Scientist: The target is a Sel1 repeat family protein from Endozoicomonas: MSLNKKCQGGILAITLLFSLSGWAADFTSLLKQAKSGDEQAMLEAGSLLITGKAKPDSAKQTLSLLEPLVAKGNVQAELMLGKAYRDGLGGVAKDTGKGFELIELAAGRQGKNAEAQYELGKSYYKGVGTDTNLIAAYMWTSLSLDDSEGDFIPAARKQKQALSEMLNSAQRSKANELVSQIKTVYLK

The starting binder is a nanobody: QVQLVESGGGLVQAGDSLRLSCAASGRISSVRYMGWFRQAPGKERERVASIFLRLGSLDYADSVKGRFTISRDNAKRTLYLQMNTLKPEDTAVYYCAALDFGFNIYWGQGTQVTVSS

The two are predicted to dock like this:
């Protein structure tokens, strides 16, 4: 594809080449597929509602797309719904405790979601839905960067650097020990 | 400080069932996660089944899905692993583990499960 340097622009341009009417038809089509049980369509429709690219009819619309996937242990749906509760997205009323629980679940599933690990680290760092815990924040942020890819990586690196400066050497040593233990036993 | 004691291991034949128990004591109100792990000879310890205690969410290794069931009796402070349709490859030492708020990991001593063909 001639979109290498243009891939950021090409991906955005492909998205931007769709008119608003084309965007609305895309969401309507996703909803039809989601109603037929297409799980990828449920995730994609839910993502559009959570990111504000589509307007929810109500919180119930967003929940009906994501809750069945959460019940099946779908890690991406757990993270999406967790962020929705934490930040009040997709028409979902803010509930930071419930948001934290879902993000923690997504992050703790067997080897599945580095982005959820970053978001859990952020929750501990900012004290959202949980008390601030800088050792836990550093641990989960470090785990999120272990052989990982994704758009969250630059933010995760900045977060780890900030946390490293806030912790003393004993606290960093403790967090690194926990990373090793969690990685080899709990998350393997 | 959490103490975990496994029981219920033994020698069985392929196709048999076993039920493992893990009795928990100490500051168990601080535990957020419990699970069963196993280590076969010459292999690394692996997660078998686990429970996130607040949400009640379960996680199973692919190799045991549909055959093993994790459950909990809160009144007895006991975690169970029901192992059905056992195979020789399930032979291992089985460990109970708990994770607390501070991310401290507590292990039981392990119980041997041996499945003969």
């Amino acid at each position: 594809m001639s979109l290498n340097k243009k891939c950021q622009g090409g991906i955005l341009a492909i998205t931007l080449l769709f008119s608003l009417s084309g965007w609305a038809a895309d969401f309507t089509s996703l909803l039809k597929q989601a109603k037929s049980g297409d799980e990828q369509a449920m995730l994609e429709a839910g993502s559009l509602l959570i990111t504000g690219k589509a307007k929810p009819d109500s919180a119930k619309q967003t929940l009906s797309l994501l809750e069945p996937l959460v019940a099946k242990g779908n890690v991406q749906a757990e993270l999406m719904l967790g962020k929705a509760y934490r930040d009040g997205l997709g028409g979902v009323a803010k509930d930071t405790g419930k948001g934290f629980e879902l993000i923690e679940l997504a992050a703790g599933r067997q080897g599945k979601n580095a982005e959820a690990q970053y978001e859990l680290g952020k929750s501990y760092y900012k004290g959202v839905g949980t008390d601030t815990n800088l050792i836990a924040a550093y641990m989960w942020t470090s785990l999120s960067l272990d052989d990982s890819e994704g758009d969250f990586i630059p933010a995760a690196r900045k977060q780890k650097q900030a946390l490293s400066e806030m912790l003393n050497s004993a606290q960093r040593s403790k967090a690194n020990e926990l990373v090793s233990q969690i990685k080899t036993v709990y998350l393997k | 400080q959490v103490q975990l004691v496994e029981s219920g291991g033994g020698l069985v034949q392929a196709g048999d069932s076993l039920r493992l128990s893990c009795a928990a004591s100490g500051r168990i109100s601080s535990v957020r996660y419990m699970g069963w792990f196993r280590q076969a000879p010459g292999k690394e310890r692996e997660r078998v089944a686990s429970i996130f205690l607040r949400l009640g969410s379960l996680d199973y290794a692919d190799s045991v899905k549909g055959r093993f069931t994790i459950s909990r009796d809160n009144a007895k402070r006991t975690l169970y692993l029901q192992m059905n349709t056992l195979k020789p490859e399930d032979t291992a030492v089985y460990y109970c583990a708990a994770l607390d708020f501070g991310f401290n990991i507590y292990w039981g001593q392990g119980t041997q499960v041996t499945v003969s063909s």

Where do they meet?

Colleague: The structures here are models, so every effect on binding is a prediction rather than a measurement. Numbering runs sequentially along each chain, without an antibody scheme. The binder's CDR2 loop lies against target Glu101, Leu105 and the loop holding Arg109 and Gln110. CDR3 reaches target Tyr124, Met139 and Trp140, while framework, CDR1 and CDR3 residues cover target Val185 and Tyr186.

Scientist: Would you expect changing the binder's arginine 54 to alanine to help it engage the target?

Colleague: Yes, it should help, and this mutant becomes the parent sequence, our best so far. Arg54 forms a salt bridge with target Glu101, whereas alanine only rests against it. Binder Arg47 also gains a hydrogen bond to target Gln110. Perhaps the bridge does not repay the cost of immobilizing a long side chain.

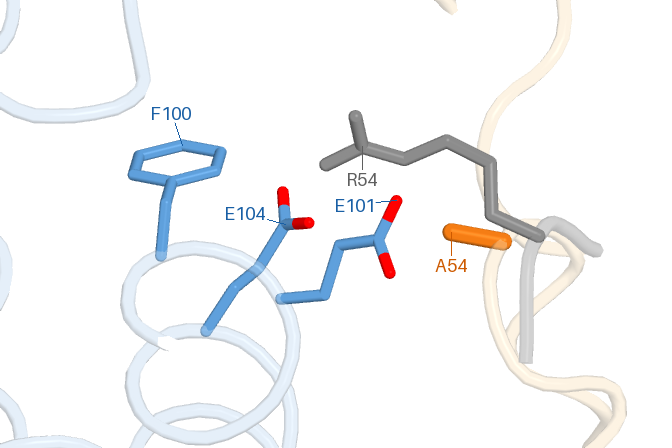
Arginine 54 to alanine near target Glu101, with the old side chain gray, the new orange and target residues blue. These views use one predicted model apiece and draw its polar contacts as dashes; the description keeps to bonds found in a majority of the models.

Scientist: Does arginine 32 to glutamate, with aspartate 59 to serine, give better affinity than the parent sequence has?

Colleague: No, predicted affinity is far poorer, and no reliable pose emerges. In the parent, Arg32 pairs with target Glu104 and Asp59 with target Arg109. Glutamate would face a like charge and serine cannot form a salt bridge, so either could be responsible.

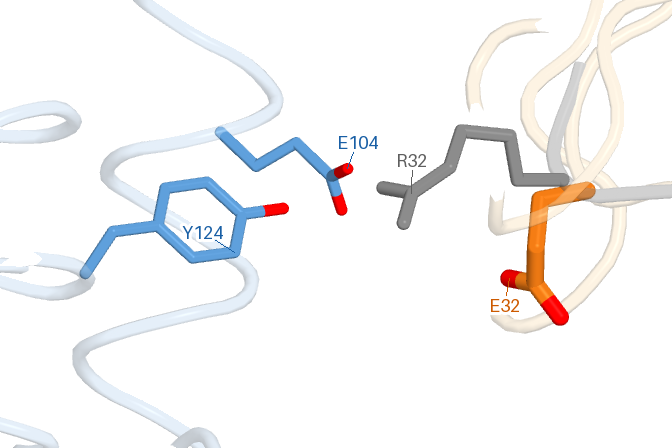
Arginine 32 to glutamate, overlaid on the earlier pose near target Glu104 and Tyr124.

Scientist: Imagine a mutant differing from the parent only by leucine 55 to isoleucine and leucine 99 to isoleucine. How would it compare?

Colleague: Its predicted affinity is much lower. Position 55 keeps target Glu101 and Leu105 but loses Leu102, while position 99 trades target Ile182 for Val185. Branching nearer the backbone may spoil the fit, though these modest shifts hardly explain so large a drop.

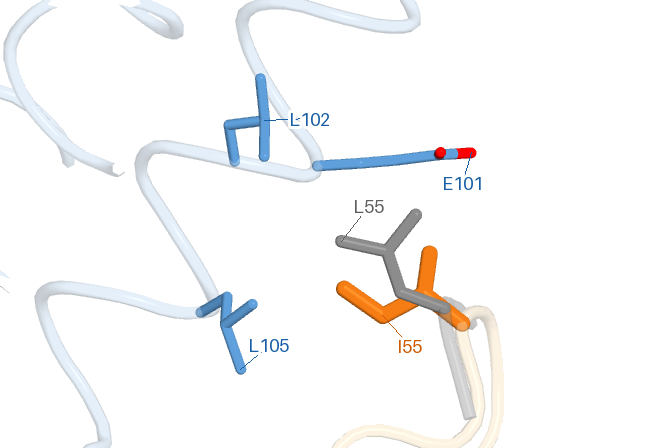
Leucine 55 to isoleucine beside target Glu101, Leu102 and Leu105.

Scientist: Are phenylalanine 52 to tryptophan and leucine 58 to phenylalanine together a gain in affinity?

Colleague: No, they sharply reduce predicted affinity. Trp52 keeps target Leu105, Gly108 and Tyr186 and adds Glu104, and position 58 retains its backbone hydrogen bond to target Arg109. But binder Arg47 and Ala54 lose contacts, suggesting that the extra bulk displaces neighbors.

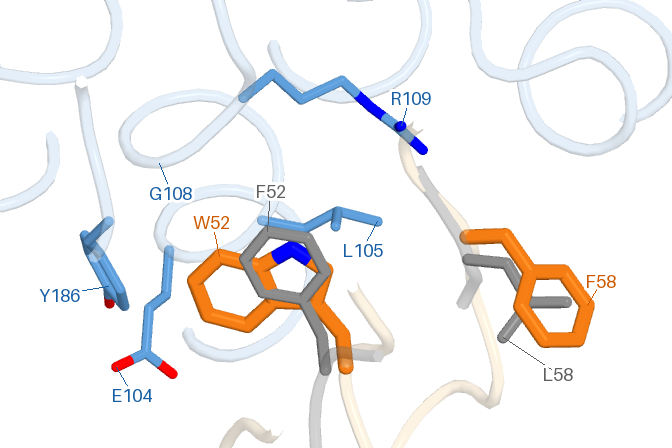
Phenylalanine 52 to tryptophan and leucine 58 to phenylalanine near target Leu105, Arg109 and Tyr186.

Scientist: Is binding preserved, improved or reduced following leucine 55 to tyrosine and isoleucine 105 to phenylalanine?

Colleague: Greatly reduced, by prediction, with no dependable pose. Leu55 normally nestles against target Glu101, Leu102 and Leu105, and binder Ile105 against target Gln181 and Val185. An aromatic ring may be too large for either spot.

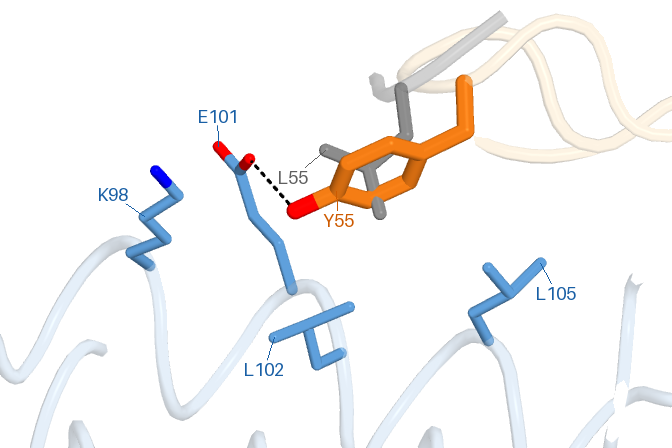
Leucine 55 to tyrosine near target Glu101, Leu102 and Leu105.

Scientist: Would you expect aspartate 59 to tyrosine, with isoleucine 105 to leucine, to help?

Colleague: No, it should hinder engagement severely, and the pose is uncertain. Tyrosine gives up Asp59's charge pairing with target Arg109. That seems the more disruptive substitution, but reshaping the side chain against target Gln181 and Val185 could also matter.

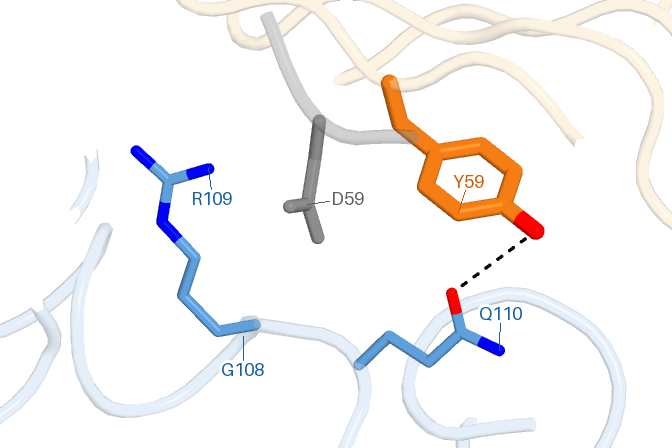
Aspartate 59 to tyrosine beside target Arg109 and Gln110.

Scientist: Does serine 57 to alanine give better affinity?

Colleague: No, predicted affinity is about equal, so the parent stays. Both side chains touch target Leu105, suggesting that the hydroxyl contributes little. Binder Arg47 loses a hydrogen bond to target Gln110 without evident cost.

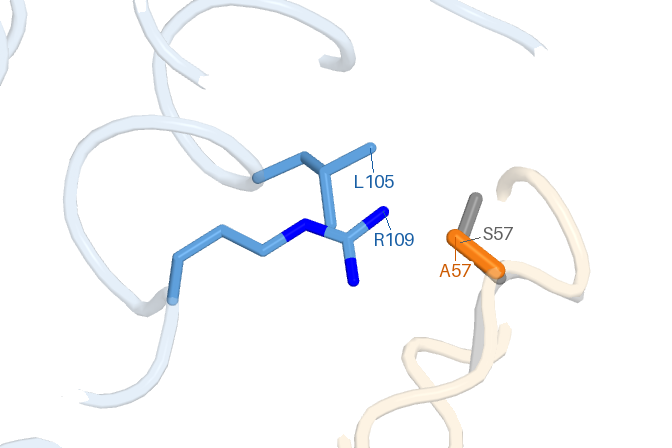
Serine 57 to alanine near target Leu105 and Arg109.

Scientist: Imagine only isoleucine 28 to threonine and tyrosine 33 to phenylalanine. How would affinity compare?

Colleague: It is predicted to be comparable, and neither is kept. Position 28 makes no lasting target contact either way. Phe33 covers target Val185 and Tyr186 as tyrosine does, so this hydroxyl also looks dispensable.

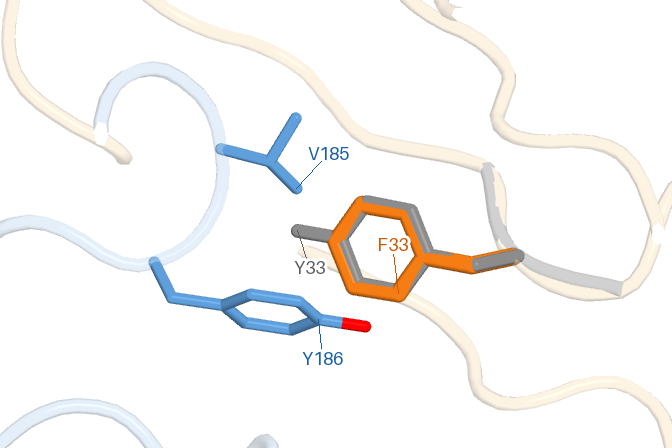
Tyrosine 33 to phenylalanine against target Val185 and Tyr186.

Scientist: Is tyrosine 33 to leucine a gain-of-affinity substitution?

Colleague: No, predicted affinity is essentially unchanged, and tyrosine stays. Leucine loses target Val185 but holds Tyr186, which binder Phe37 now touches too. Position 33 apparently needs no aromatic ring.

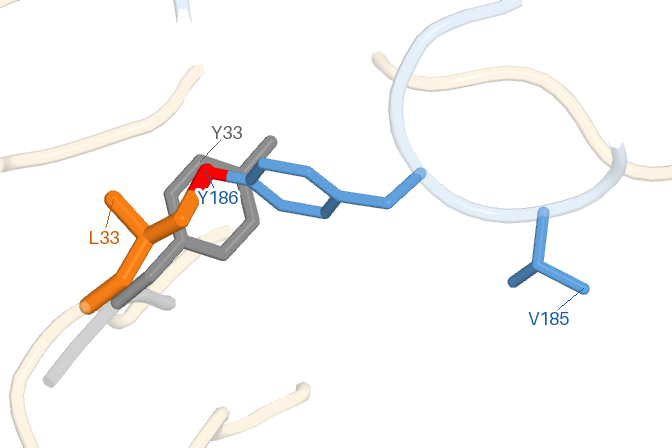
Tyrosine 33 to leucine beside target Val185 and Tyr186.

Scientist: Is binding preserved, improved or reduced following leucine 53 to valine and glycine 102 to aspartate?

Colleague: It is predicted to improve, and both enter the parent sequence. Position 53 has no persistent target contact, and position 102 only grazes target Leu178, before and after. Binder Phe103 shifts from target Leu178 toward Trp140, but the contacts do not clearly explain the gain.

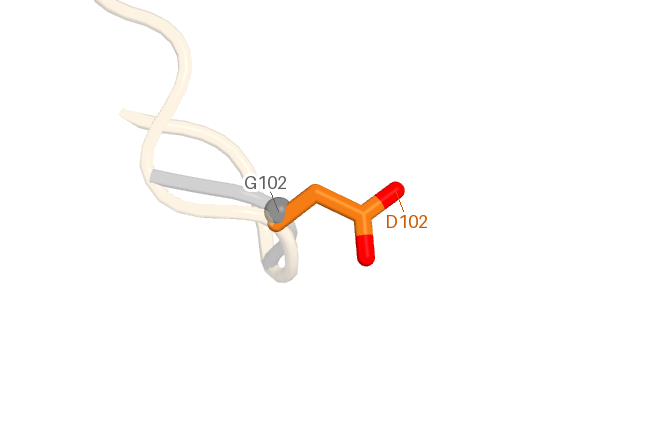
Glycine 102 to aspartate, with no target residue close enough to be drawn.

Scientist: Would you expect arginine 32 to asparagine and isoleucine 105 to asparagine to help?

Colleague: No, they should hinder engagement greatly. The binder adopts a different pose, with Asn32 at target Tyr125 and Asn105 at target Ala162, Glu165 and Met166. Losing both the salt bridge to target Glu104 and the nonpolar contact with target Val185 plausibly unseats it.

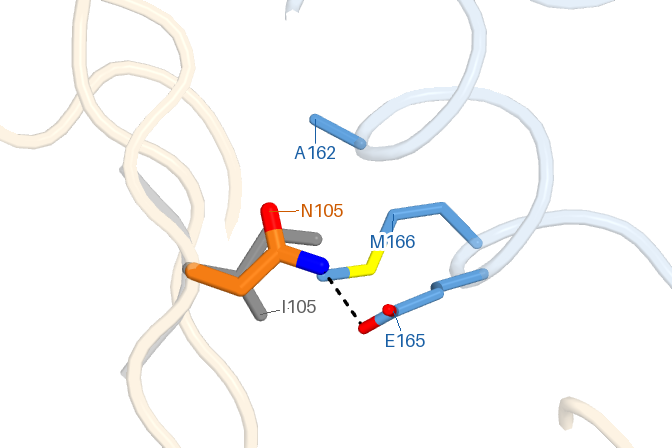
Isoleucine 105 to asparagine near target Ala162, Glu165 and Met166, with the old binder overlaid on the new pose.

Scientist: Does aspartate 59 to tyrosine, with leucine 99 to phenylalanine, give better affinity?

Colleague: No, predicted affinity is far poorer, without a trustworthy pose. The salt bridge to target Arg109 is again impossible, and phenylalanine may crowd target Ile182 and Tyr186, where Leu99 sits. Their effects cannot be separated.

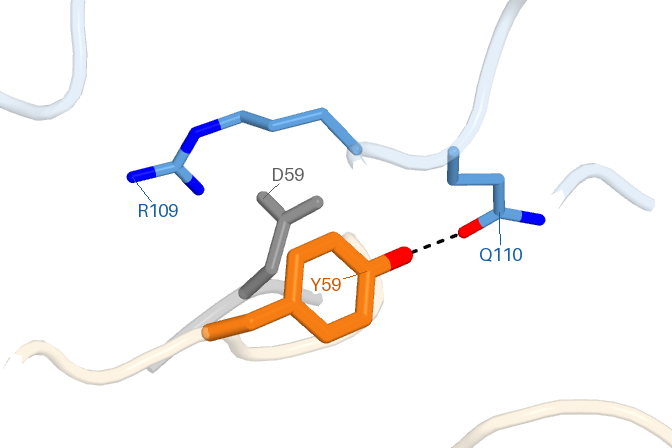
Aspartate 59 to tyrosine near target Arg109 and Gln110.

Scientist: Imagine serine 57 to alanine combined with phenylalanine 103 to histidine. How would affinity compare?

Colleague: It is predicted to be higher, and this becomes the parent sequence. Ala57 still touches target Leu105. His103 gives up target Ala136 and Ile182 but stays against Tyr124, Met139 and Trp140, adding a hydrogen bond to that tryptophan. Since Ala57 alone is neutral in the earlier parent, the polar ring probably supplies the gain.

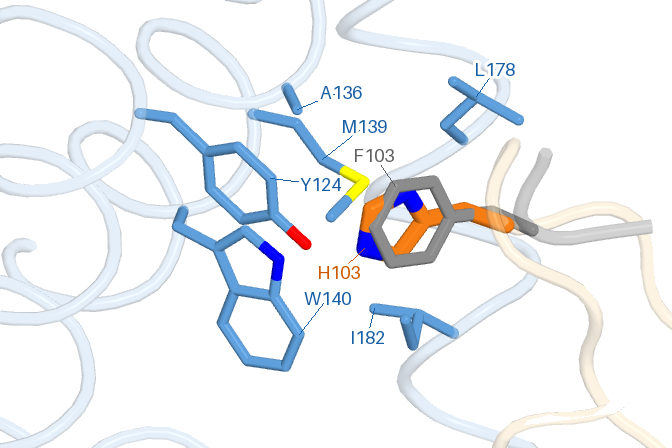
Phenylalanine 103 to histidine among target Tyr124, Met139 and Trp140.

Scientist: Are tyrosine 33 to histidine and leucine 99 to methionine a gain in affinity?

Colleague: No, predicted affinity holds level, and neither is carried forward. His33 loses target Val185 but hydrogen bonds to Tyr186, while Met99 loses target Ile182 and keeps Tyr186. The new bond may offset the reduced packing.

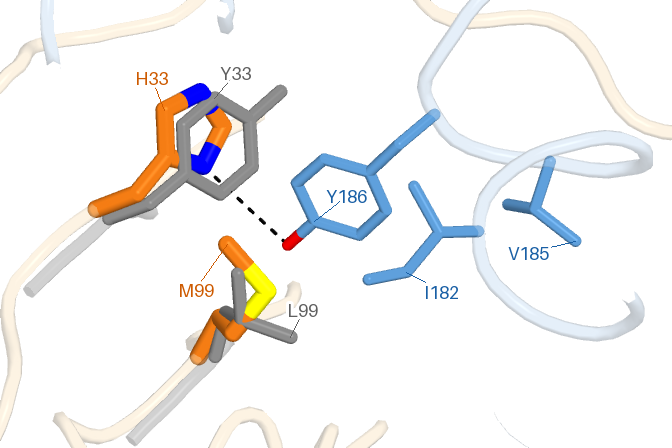
Tyrosine 33 to histidine and leucine 99 to methionine around target Ile182, Val185 and Tyr186.

Scientist: Is binding preserved, improved or reduced following aspartate 59 to serine and aspartate 102 to asparagine?

Colleague: The prediction is a large reduction. Asn102 gains a hydrogen bond to target Asn133, but Ser59 only brushes target Arg109 and Gln110, and binder Arg47 loses hydrogen bonds to that same loop. Asp59 may organize this polar network, although it never changes alone.

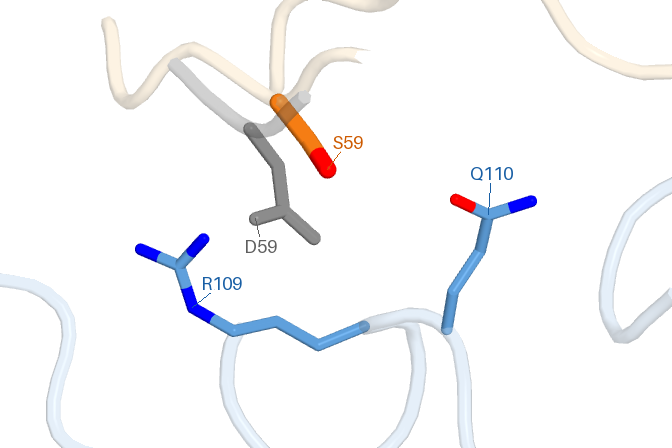
Aspartate 59 to serine beside target Arg109 and Gln110.

Scientist: Would you expect alanine 54 to lysine and histidine 103 to phenylalanine to help?

Colleague: No, they should hinder engagement. Lys54 restores a salt bridge to target Glu101, while Phe103 regains target Ala136 and Ile182 but loses Tyr124 and the hydrogen bond to Trp140. Each runs against an earlier gain, so both may contribute.

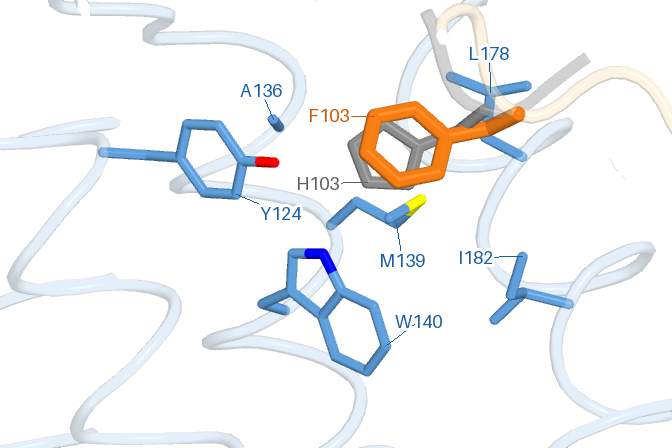
Histidine 103 to phenylalanine near target Ala136, Met139, Trp140 and Ile182.

Scientist: Does phenylalanine 52 to proline, with leucine 55 to arginine, give better affinity?

Colleague: No, predicted affinity is far poorer, and the binder has no convincing placement. Proline removes the ring lying on target Leu105 and Gly108 and may distort CDR2. Arginine puts a charge where Leu55 meets target Leu102 and Leu105.

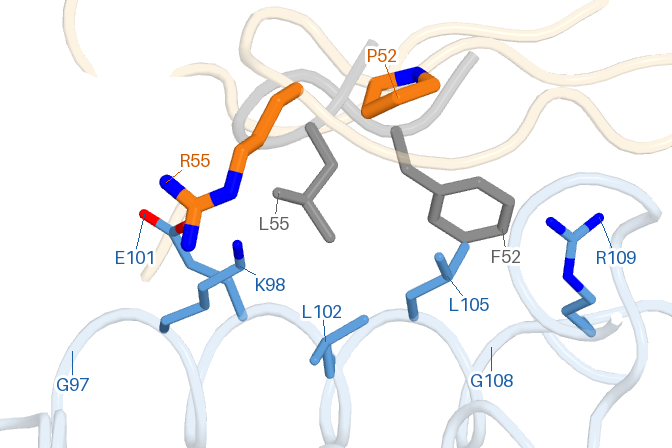
Phenylalanine 52 to proline and leucine 55 to arginine, overlaid on the earlier pose near target Leu102, Leu105 and Gly108.

Scientist: Which design is best overall?

Colleague: The one carrying Val53, Ala54, Ala57, Asp102 and His103, predicted to bind far better than the start and with a confidently modeled interface: QVQLVESGGGLVQAGDSLRLSCAASGRISSVRYMGWFRQAPGKERERVASIFVALGALDYADSVKGRFTISRDNAKRTLYLQMNTLKPEDTAVYYCAALDFDHNIYWGQGTQVTVSS

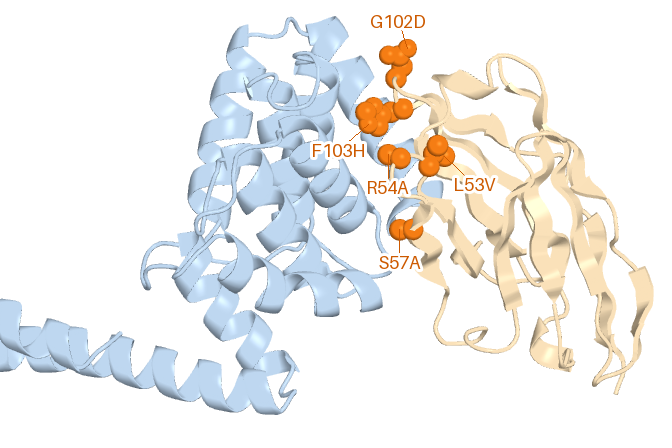
The final complex, with the target pale blue, the binder pale orange and side chains that differ from the start as orange spheres.

Scientist: What does this target want from a binder?

Colleague: The predictions favor Asp59 and Arg47 against the target's Arg109 loop, and Arg32 opposite target Glu104. They favor Phe52 and Leu55 over target Leu105, with a small residue at 54 instead of a long positive one. On target Val185 and Tyr186, they favor nonpolar packing from Ile105 and Leu99, though methionine appears tolerated at 99 and position 33 accepts several side chains. At 103, they favor a ring that can hydrogen bond to target Trp140. Val53 and Asp102 are favored as a pair, for unclear reasons.

Avoid removing the charges at 32 and 59, adding bulk at 52, 55 or 105, or disturbing their nonpolar shapes. Those warnings all come from paired substitutions, so each position's share of the predicted loss remains uncertain.